Scientist: The target is HmoA, a bacterial heme-degrading monooxygenase, and the binder is a nanobody facing a mostly helical site.

Target: MITEIATLTIDPARAADFEAAVAAAAPHFKSAEGCHGMSLEKVIETPGLYNLRVLWETVDHHMVTFRSSDNFQQWRALAGPFFTDAPKVVHGETVGQYF

Starting nanobody: QVQLVESGGALVQPGGSLRLSCAASGFTGSILERRWYRQAPGKEREWVAAILIVAGMKTYEDSVKGRFTISRDDARNTVYLQMNSLKPEDTAVYYCAAVVLVELDDGGDFATTKHWGQGTQVTVSS

A model of the two together, with the target as the first chain:
Amino acid sequence: MITEIATLTIDPARAADFEAAVAAAAPHFKSAEGCHGMSLEKVIETPGLYNLRVLWETVDHHMVTFRSSDNFQQWRALAGPFFTDAPKVVHGETVGQYF
Amino acid sequence: QVQLVESGGALVQPGGSLRLSCAASGFTGSILERRWYRQAPGKEREWVAAILIVAGMKTYEDSVKGRFTISRDDARNTVYLQMNSLKPEDTAVYYCAAVVLVELDDGGDFATTKHWGQGTQVTVSS
Repeated sequence: MITEIATLTIDPARAADFEAAVAAAAPHFKSAEGCHGMSLEKVIETPGLYNLRVLWETVDHHMVTFRSSDNFQQWRALAGPFFTDAPKVVHGETVGQYF
Repeated sequence: QVQLVESGGALVQPGGSLRLSCAASGFTGSILERRWYRQAPGKEREWVAAILIVAGMKTYEDSVKGRFTISRDDARNTVYLQMNSLKPEDTAVYYCAAVVLVELDDGGDFATTKHWGQGTQVTVSS
């Protein structure tokens, strides 16, 4: 398991609509091969900044399989219009679970 | 390249109604969202309303909710802004915009860009 960590930047005036669009996109992640979880965090200190966290079996499930799928096209169509900058994406591996 | 043409701007009395149109032409297959903006004299251009093309979701800036309605006619590649209960504060040049997908050549990431119409003047005055 790895975590996709995507930093998303939007116009804060459209925050509620963006959150609704991400919720509508959740089924496209749920049905995606190798996807095991999805959550959206609003960054408290910075209006319009969000972290999307997605659990994948491998990086290739995200970067290859998902990115070539209809599920990804639905994600782009729903969330993409809200972005004011390109998403910044990294992948994390849990190296310790302390609680 | 997408081209956008607005029409329907006019002088109207407070409380009146007006419908703006925005026709799209050229390559429209990569449009993700159609938007209305407005710019009052001496002010920044501000977002007013939008419609997501695939989902059909309609979104509005708070000051126009319940008064303005965005809609579309897919056969004519046209979006509309129905403006009801118009106020002097709604006086502005209204612009339509299209949010267009841009494919990046760095491993399948994407970006968007905006294309703009020329604007149409709406004046709300007694």

What does the site offer?

Colleague: A nonpolar patch around target A77, L78, P81 and F82, aromatic F72 and F83, and charged R14, D17, R67 and R76. Nanobody numbering is sequential. Every structure and binding outcome here is computed, not measured.

Scientist: What happens with nanobody changes L to I at position 32 and L to F at 52?

Colleague: The modelled interface deteriorates sharply. These leucines, in CDR1 and CDR2, meet target P81, and L52 also meets target F82. The mutant has no reliable placement, suggesting that shape matters beyond hydrophobicity.

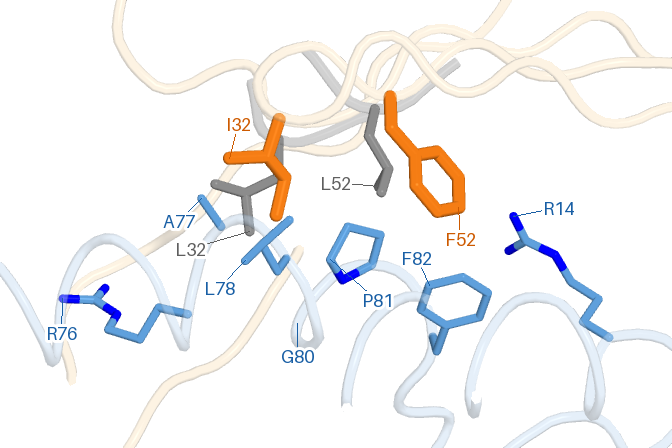
L to I at 32 and L to F at 52 near target P81 and F82, with old side chains gray, new orange and target residues blue. Throughout, dashed lines are the polar contacts of just the one model drawn; the text follows the consensus of the predictions, so the two can differ.

Scientist: And S to E at position 30 with D to P at 106?

Colleague: That is predicted to boost binding, and becomes the best design so far. Neither position contacts the target consistently, before or after, so contacts don't explain the gain.

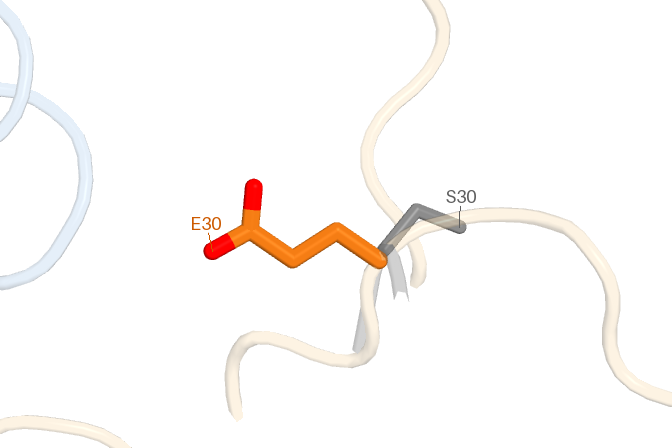
S to E at 30, with no target residue close enough to show.

Scientist: On that background, L to Y at position 52 and G to E at 107?

Colleague: Predicted binding diminishes greatly. L52 rests against target P81 and F82, while G107 in CDR3 grazes target R67. The mutant's position is uncertain; tyrosine may crowd the patch, or glutamate restrict the loop.

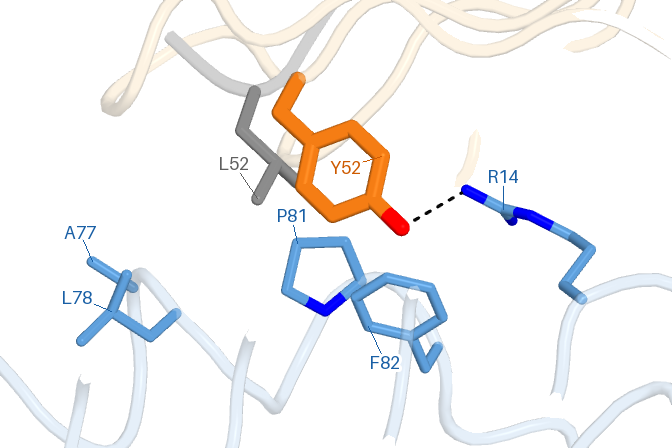
L to Y at 52, with target P81 and F82.

Scientist: What about E to Y at position 33 and L to E at 101?

Colleague: They are predicted to destabilize the complex severely, leaving no dependable arrangement. E33 forms a salt bridge with target R14, which tyrosine cannot replace. L101 lies against target R76, packing that glutamate may not reproduce despite its complementary charge.

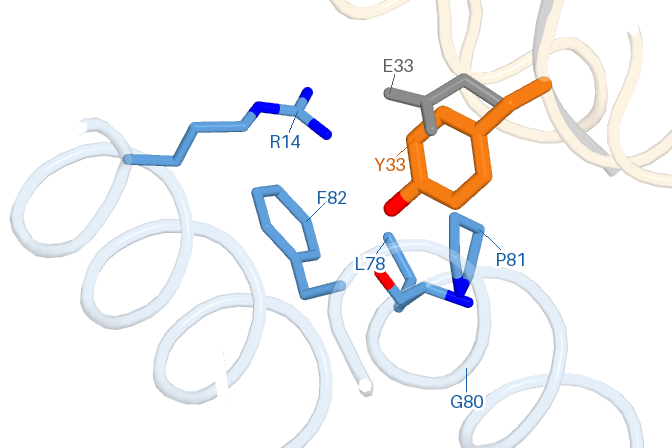
E to Y at 33, overlaid on the earlier pose beside target R14 and P81.

Scientist: R to D at position 35, with A to D at 50?

Colleague: The modelled interface deteriorates badly, and its geometry becomes unclear. Both positions neighbor target R14, so acids look attractive. However, R35 hydrogen-bonds to the target's P81 backbone, and burying aspartates may be costly.

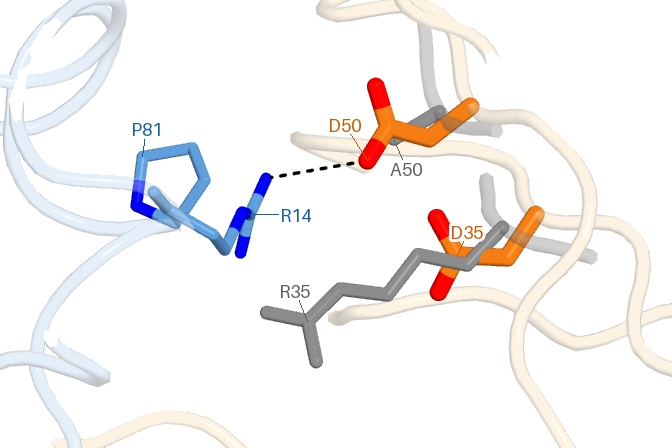
R to D at 35 and A to D at 50, near target R14 and P81.

Scientist: L to Y at position 52, this time with F to Y at 110?

Colleague: A large loss of binding is predicted, without a trustworthy pose. F110 nestles against target F72, R76, G80 and F83. Both changes bring hydroxyls to largely nonpolar contacts, possibly without hydrogen-bond partners.

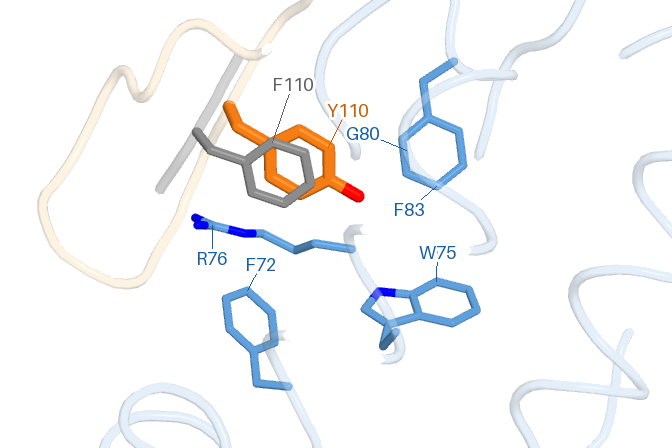
F to Y at 110, among target F72, R76 and F83.

Scientist: How about D to E at position 109 and F to E at 110?

Colleague: This mutant is predicted to diminish binding greatly and cannot be placed reliably. It lengthens the acid that pairs with target R67 and replaces the ring beside target F72 and F83 with a charge, probably unsuitable there.

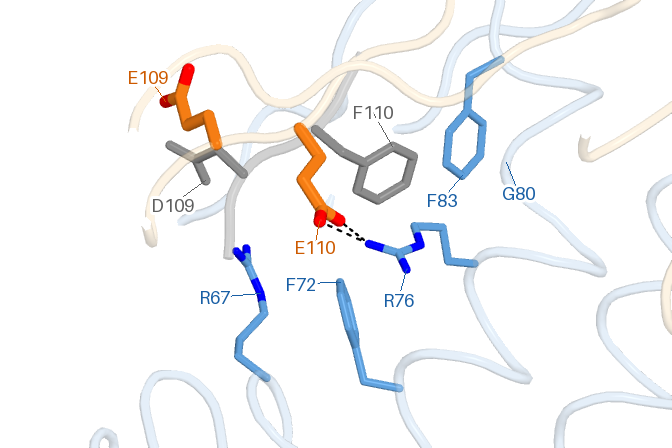
D to E at 109 and F to E at 110, with target R67, F72 and F83.

Scientist: M to H at position 57 and D to W at 109?

Colleague: Strong destabilization is predicted, with no settled pose. Flexible M57 touches target D17, A21 and F82, where histidine may fit poorly, and tryptophan forfeits the salt bridge to target R67.

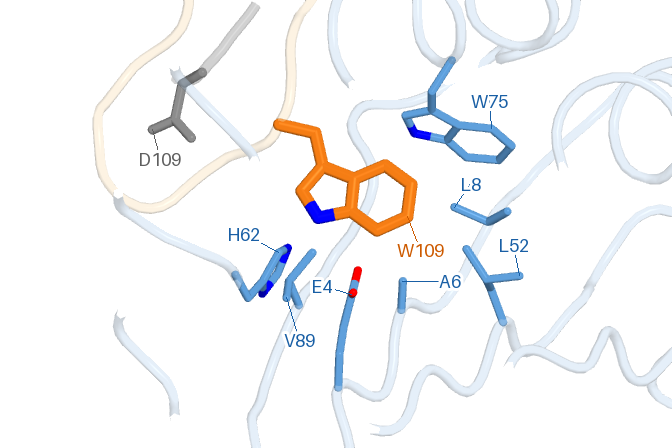
D to W at 109, with target residues including H62 and W75.

Scientist: L to Y at position 101 and G to S at 108?

Colleague: The modelled interface deteriorates. Tyrosine keeps leucine's contact with target R76 and adds a hydrogen bond. Position 108, formerly brushing target R67 and F72, gains a backbone hydrogen bond with that R67. These gains leave the decline unexplained.

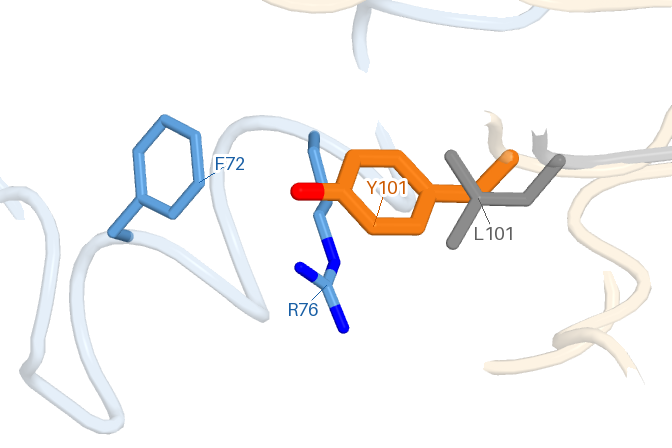
L to Y at 101, beside target F72 and R76.

Scientist: Suppose E to Y at position 33 accompanies L to Y at 52?

Colleague: Predicted binding falls steeply, and no clear pose emerges. Losing the charge pair with target R14, crowding target P81, or both could be responsible.

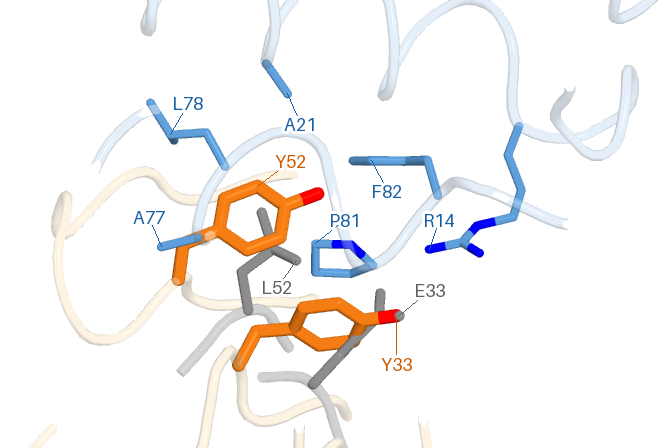
E to Y at 33 and L to Y at 52, near target R14 and P81.

Scientist: A to F at position 55 and T to D at 59?

Colleague: Together they are predicted to destabilize the complex greatly. Phenylalanine extends alanine's contact with target L78 to Q74 and A77, while binder M57 gains target A20 and binder V99 gains target P81. Aspartate trades threonine's hydrogen bond to target R14 for a salt bridge, but sits beside target D17. Repulsion there, or phenylalanine's bulk, may outweigh the additions.

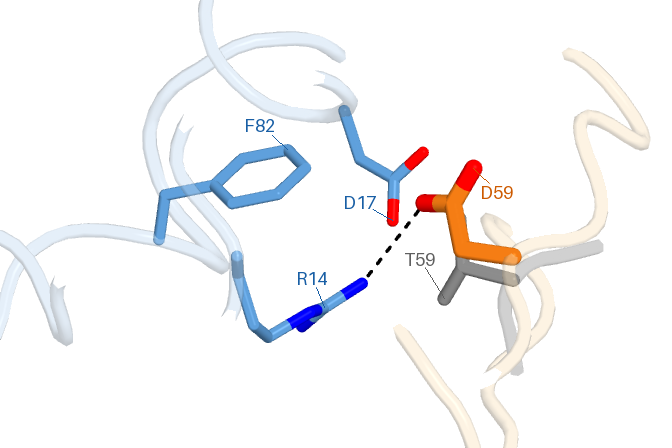
T to D at 59, with target R14 and D17.

Scientist: L to I at position 32 with M to Y at 57?

Colleague: The modelled interface deteriorates drastically, leaving new contacts uncertain. Isoleucine branches differently beside target P81, and tyrosine is bulkier than methionine beside target A21 and F82. Either might spoil the fit.

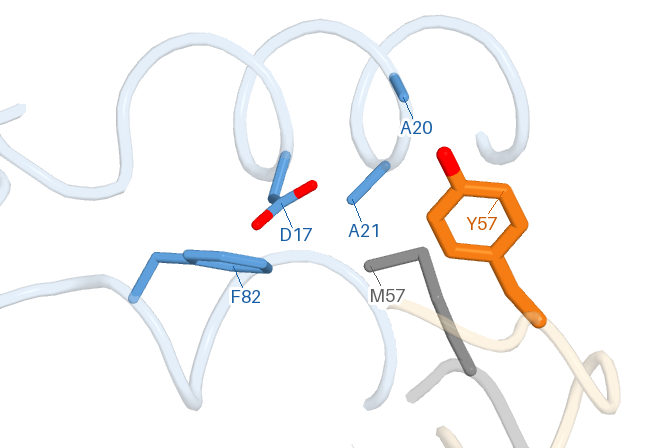
M to Y at 57, near target D17, A21 and F82.

Scientist: D to T at position 109 and F to L at 110?

Colleague: Binding is predicted to diminish sharply, with no convincing placement. Threonine lacks the charge that pairs with target R67, and leucine, though hydrophobic, may not cover target F72 and F83 as a ring does.

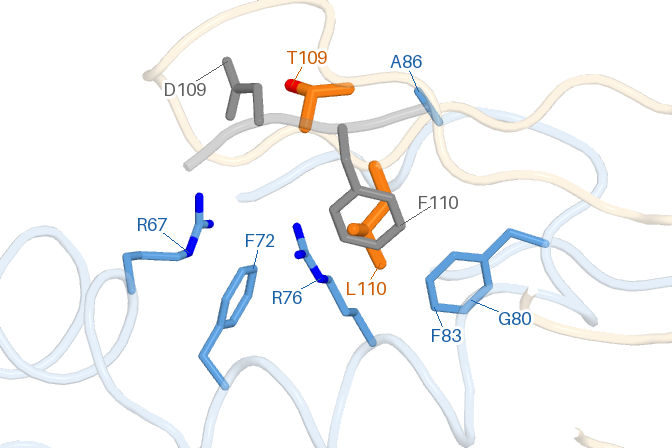
D to T at 109 and F to L at 110, with target R67, F72 and F83.

Scientist: What follows from E to F at position 33 and L to Q at 101?

Colleague: A heavily destabilized complex is predicted, its arrangement unresolved. Target R14 loses its acidic partner, and the nonpolar side chain along target R76 turns polar.

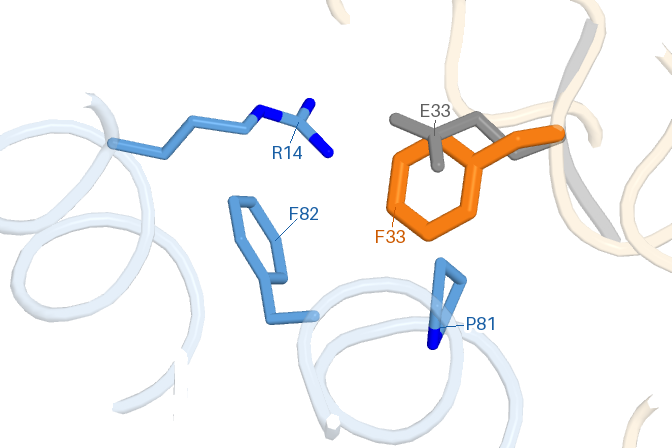
E to F at 33, overlaid on the earlier pose near target R14 and P81.

Scientist: And E to L at position 33 with L to W at 101?

Colleague: Again the modelled interface deteriorates severely, with no credible pose. Tryptophan may crowd target R76. Every replacement of E33 removes the bridge to target R14, suggesting that it matters, although none is tested alone.

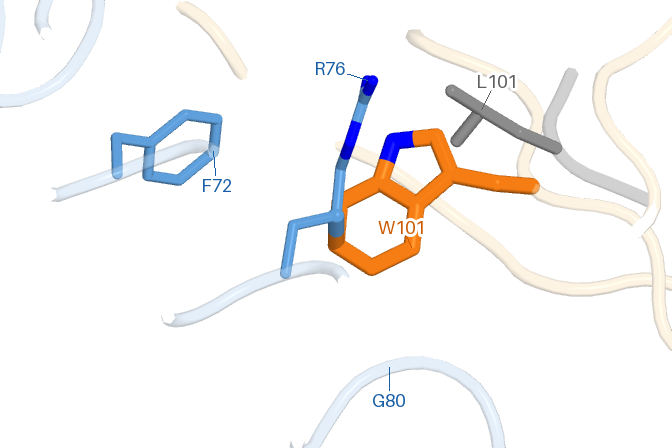
L to W at 101, beside target F72, R76 and G80.

Scientist: R to S at position 35 and L to I at 101?

Colleague: Predicted binding is essentially unchanged, and neither change is kept. Isoleucine still meets target R76. Serine loses the hydrogen bond to target P81, and binder T59 loses its bond to target R14. Removing the positive charge near that arginine may compensate.

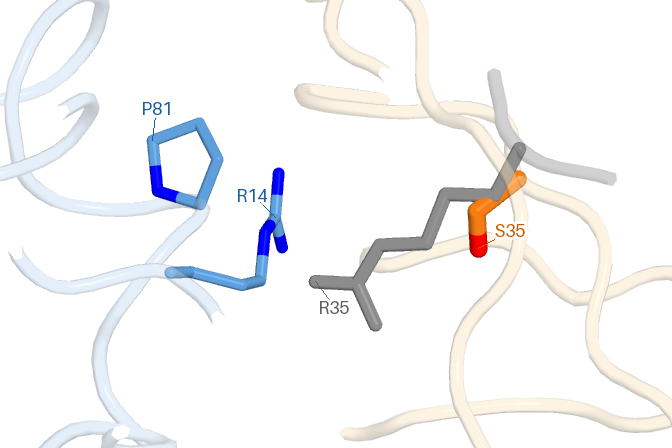
R to S at 35, with target R14 and P81.

Scientist: A to I at position 55 and E to D at 103?

Colleague: The modelled interface improves greatly, making this the best design so far. Position 55 still touches target L78, and the shorter acid retains its bridge to target R76. Binder L32 gains target A77 and binder V54 gains target L78, while binder L52 leaves target F82. A snugger fit is plausible, but neither change can take sole credit.

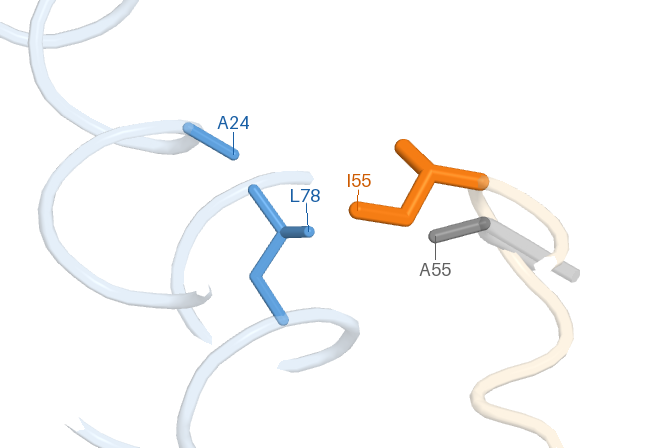
A to I at 55, near target A24 and L78.

Scientist: From there, V to A at position 54 and P to D at 106?

Colleague: That is predicted to diminish binding. Alanine only skims target A77 and L78, where valine sits firmly. Position 106 still has no consistent contact, though losing proline could loosen CDR3.

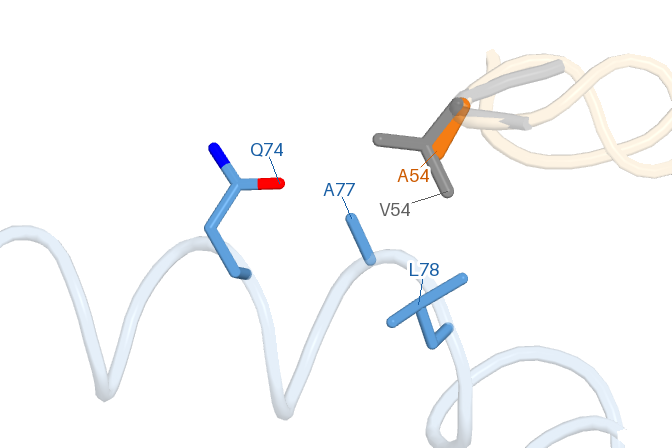
V to A at 54, beside target A77 and L78.

Scientist: L to S at position 52 and F to W at 110?

Colleague: The pair is predicted to destabilize the complex strongly. Serine gives up leucine's contacts with target L78 and P81, and binder V54 also loses target L78. Tryptophan keeps phenylalanine's partners, so lost CDR2 packing seems the likelier cause.

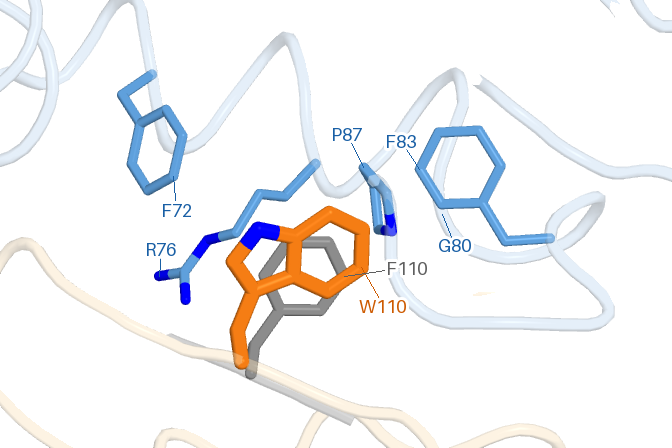
F to W at 110, among target F72, R76 and F83.

Scientist: Which design is best overall?

Colleague: The one carrying S to E at 30, A to I at 55, E to D at 103 and D to P at 106. Its interface is confidently modelled, and its predicted binding is far better than the start's.

Final nanobody: QVQLVESGGALVQPGGSLRLSCAASGFTGEILERRWYRQAPGKEREWVAAILIVIGMKTYEDSVKGRFTISRDDARNTVYLQMNSLKPEDTAVYYCAAVVLVDLDPGGDFATTKHWGQGTQVTVSS

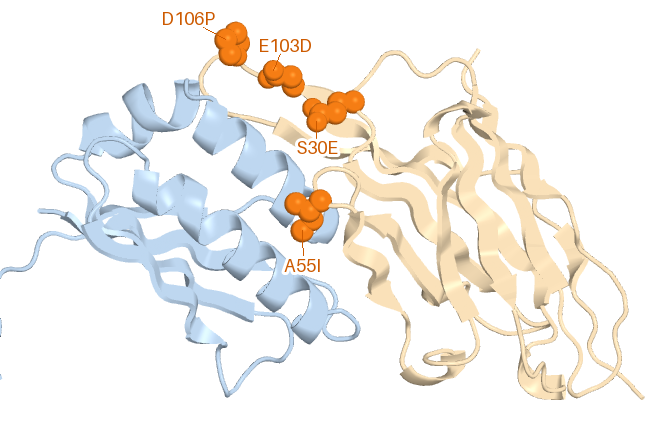
The final complex, with target pale blue, binder pale orange and changed side chains as orange spheres.

Scientist: So what does this target want from a binder?

Colleague: The predictions favor aliphatic side chains at binder positions 32, 52, 54 and 55, covering target A77, L78 and P81, and phenylalanine at 110 against target F72 and F83. They favor pairing target R14 with binder E33, supported by W47 and T59, and target R76 with binder D103, alongside leucine or isoleucine at 101. Binder M57 and D109 are less certain contributors, since their early contacts do not persist in the final model.

They disfavor mutants that put aromatics or serine at 52, shrink 54, remove the acid at 33, replace F110, or add an acid beside target D17. Because changes come in pairs, those individual warnings are inferences. Overall, the predictions favor well-fitted nonpolar packing flanked by salt bridges, and extra contacts alone are no guarantee of improvement.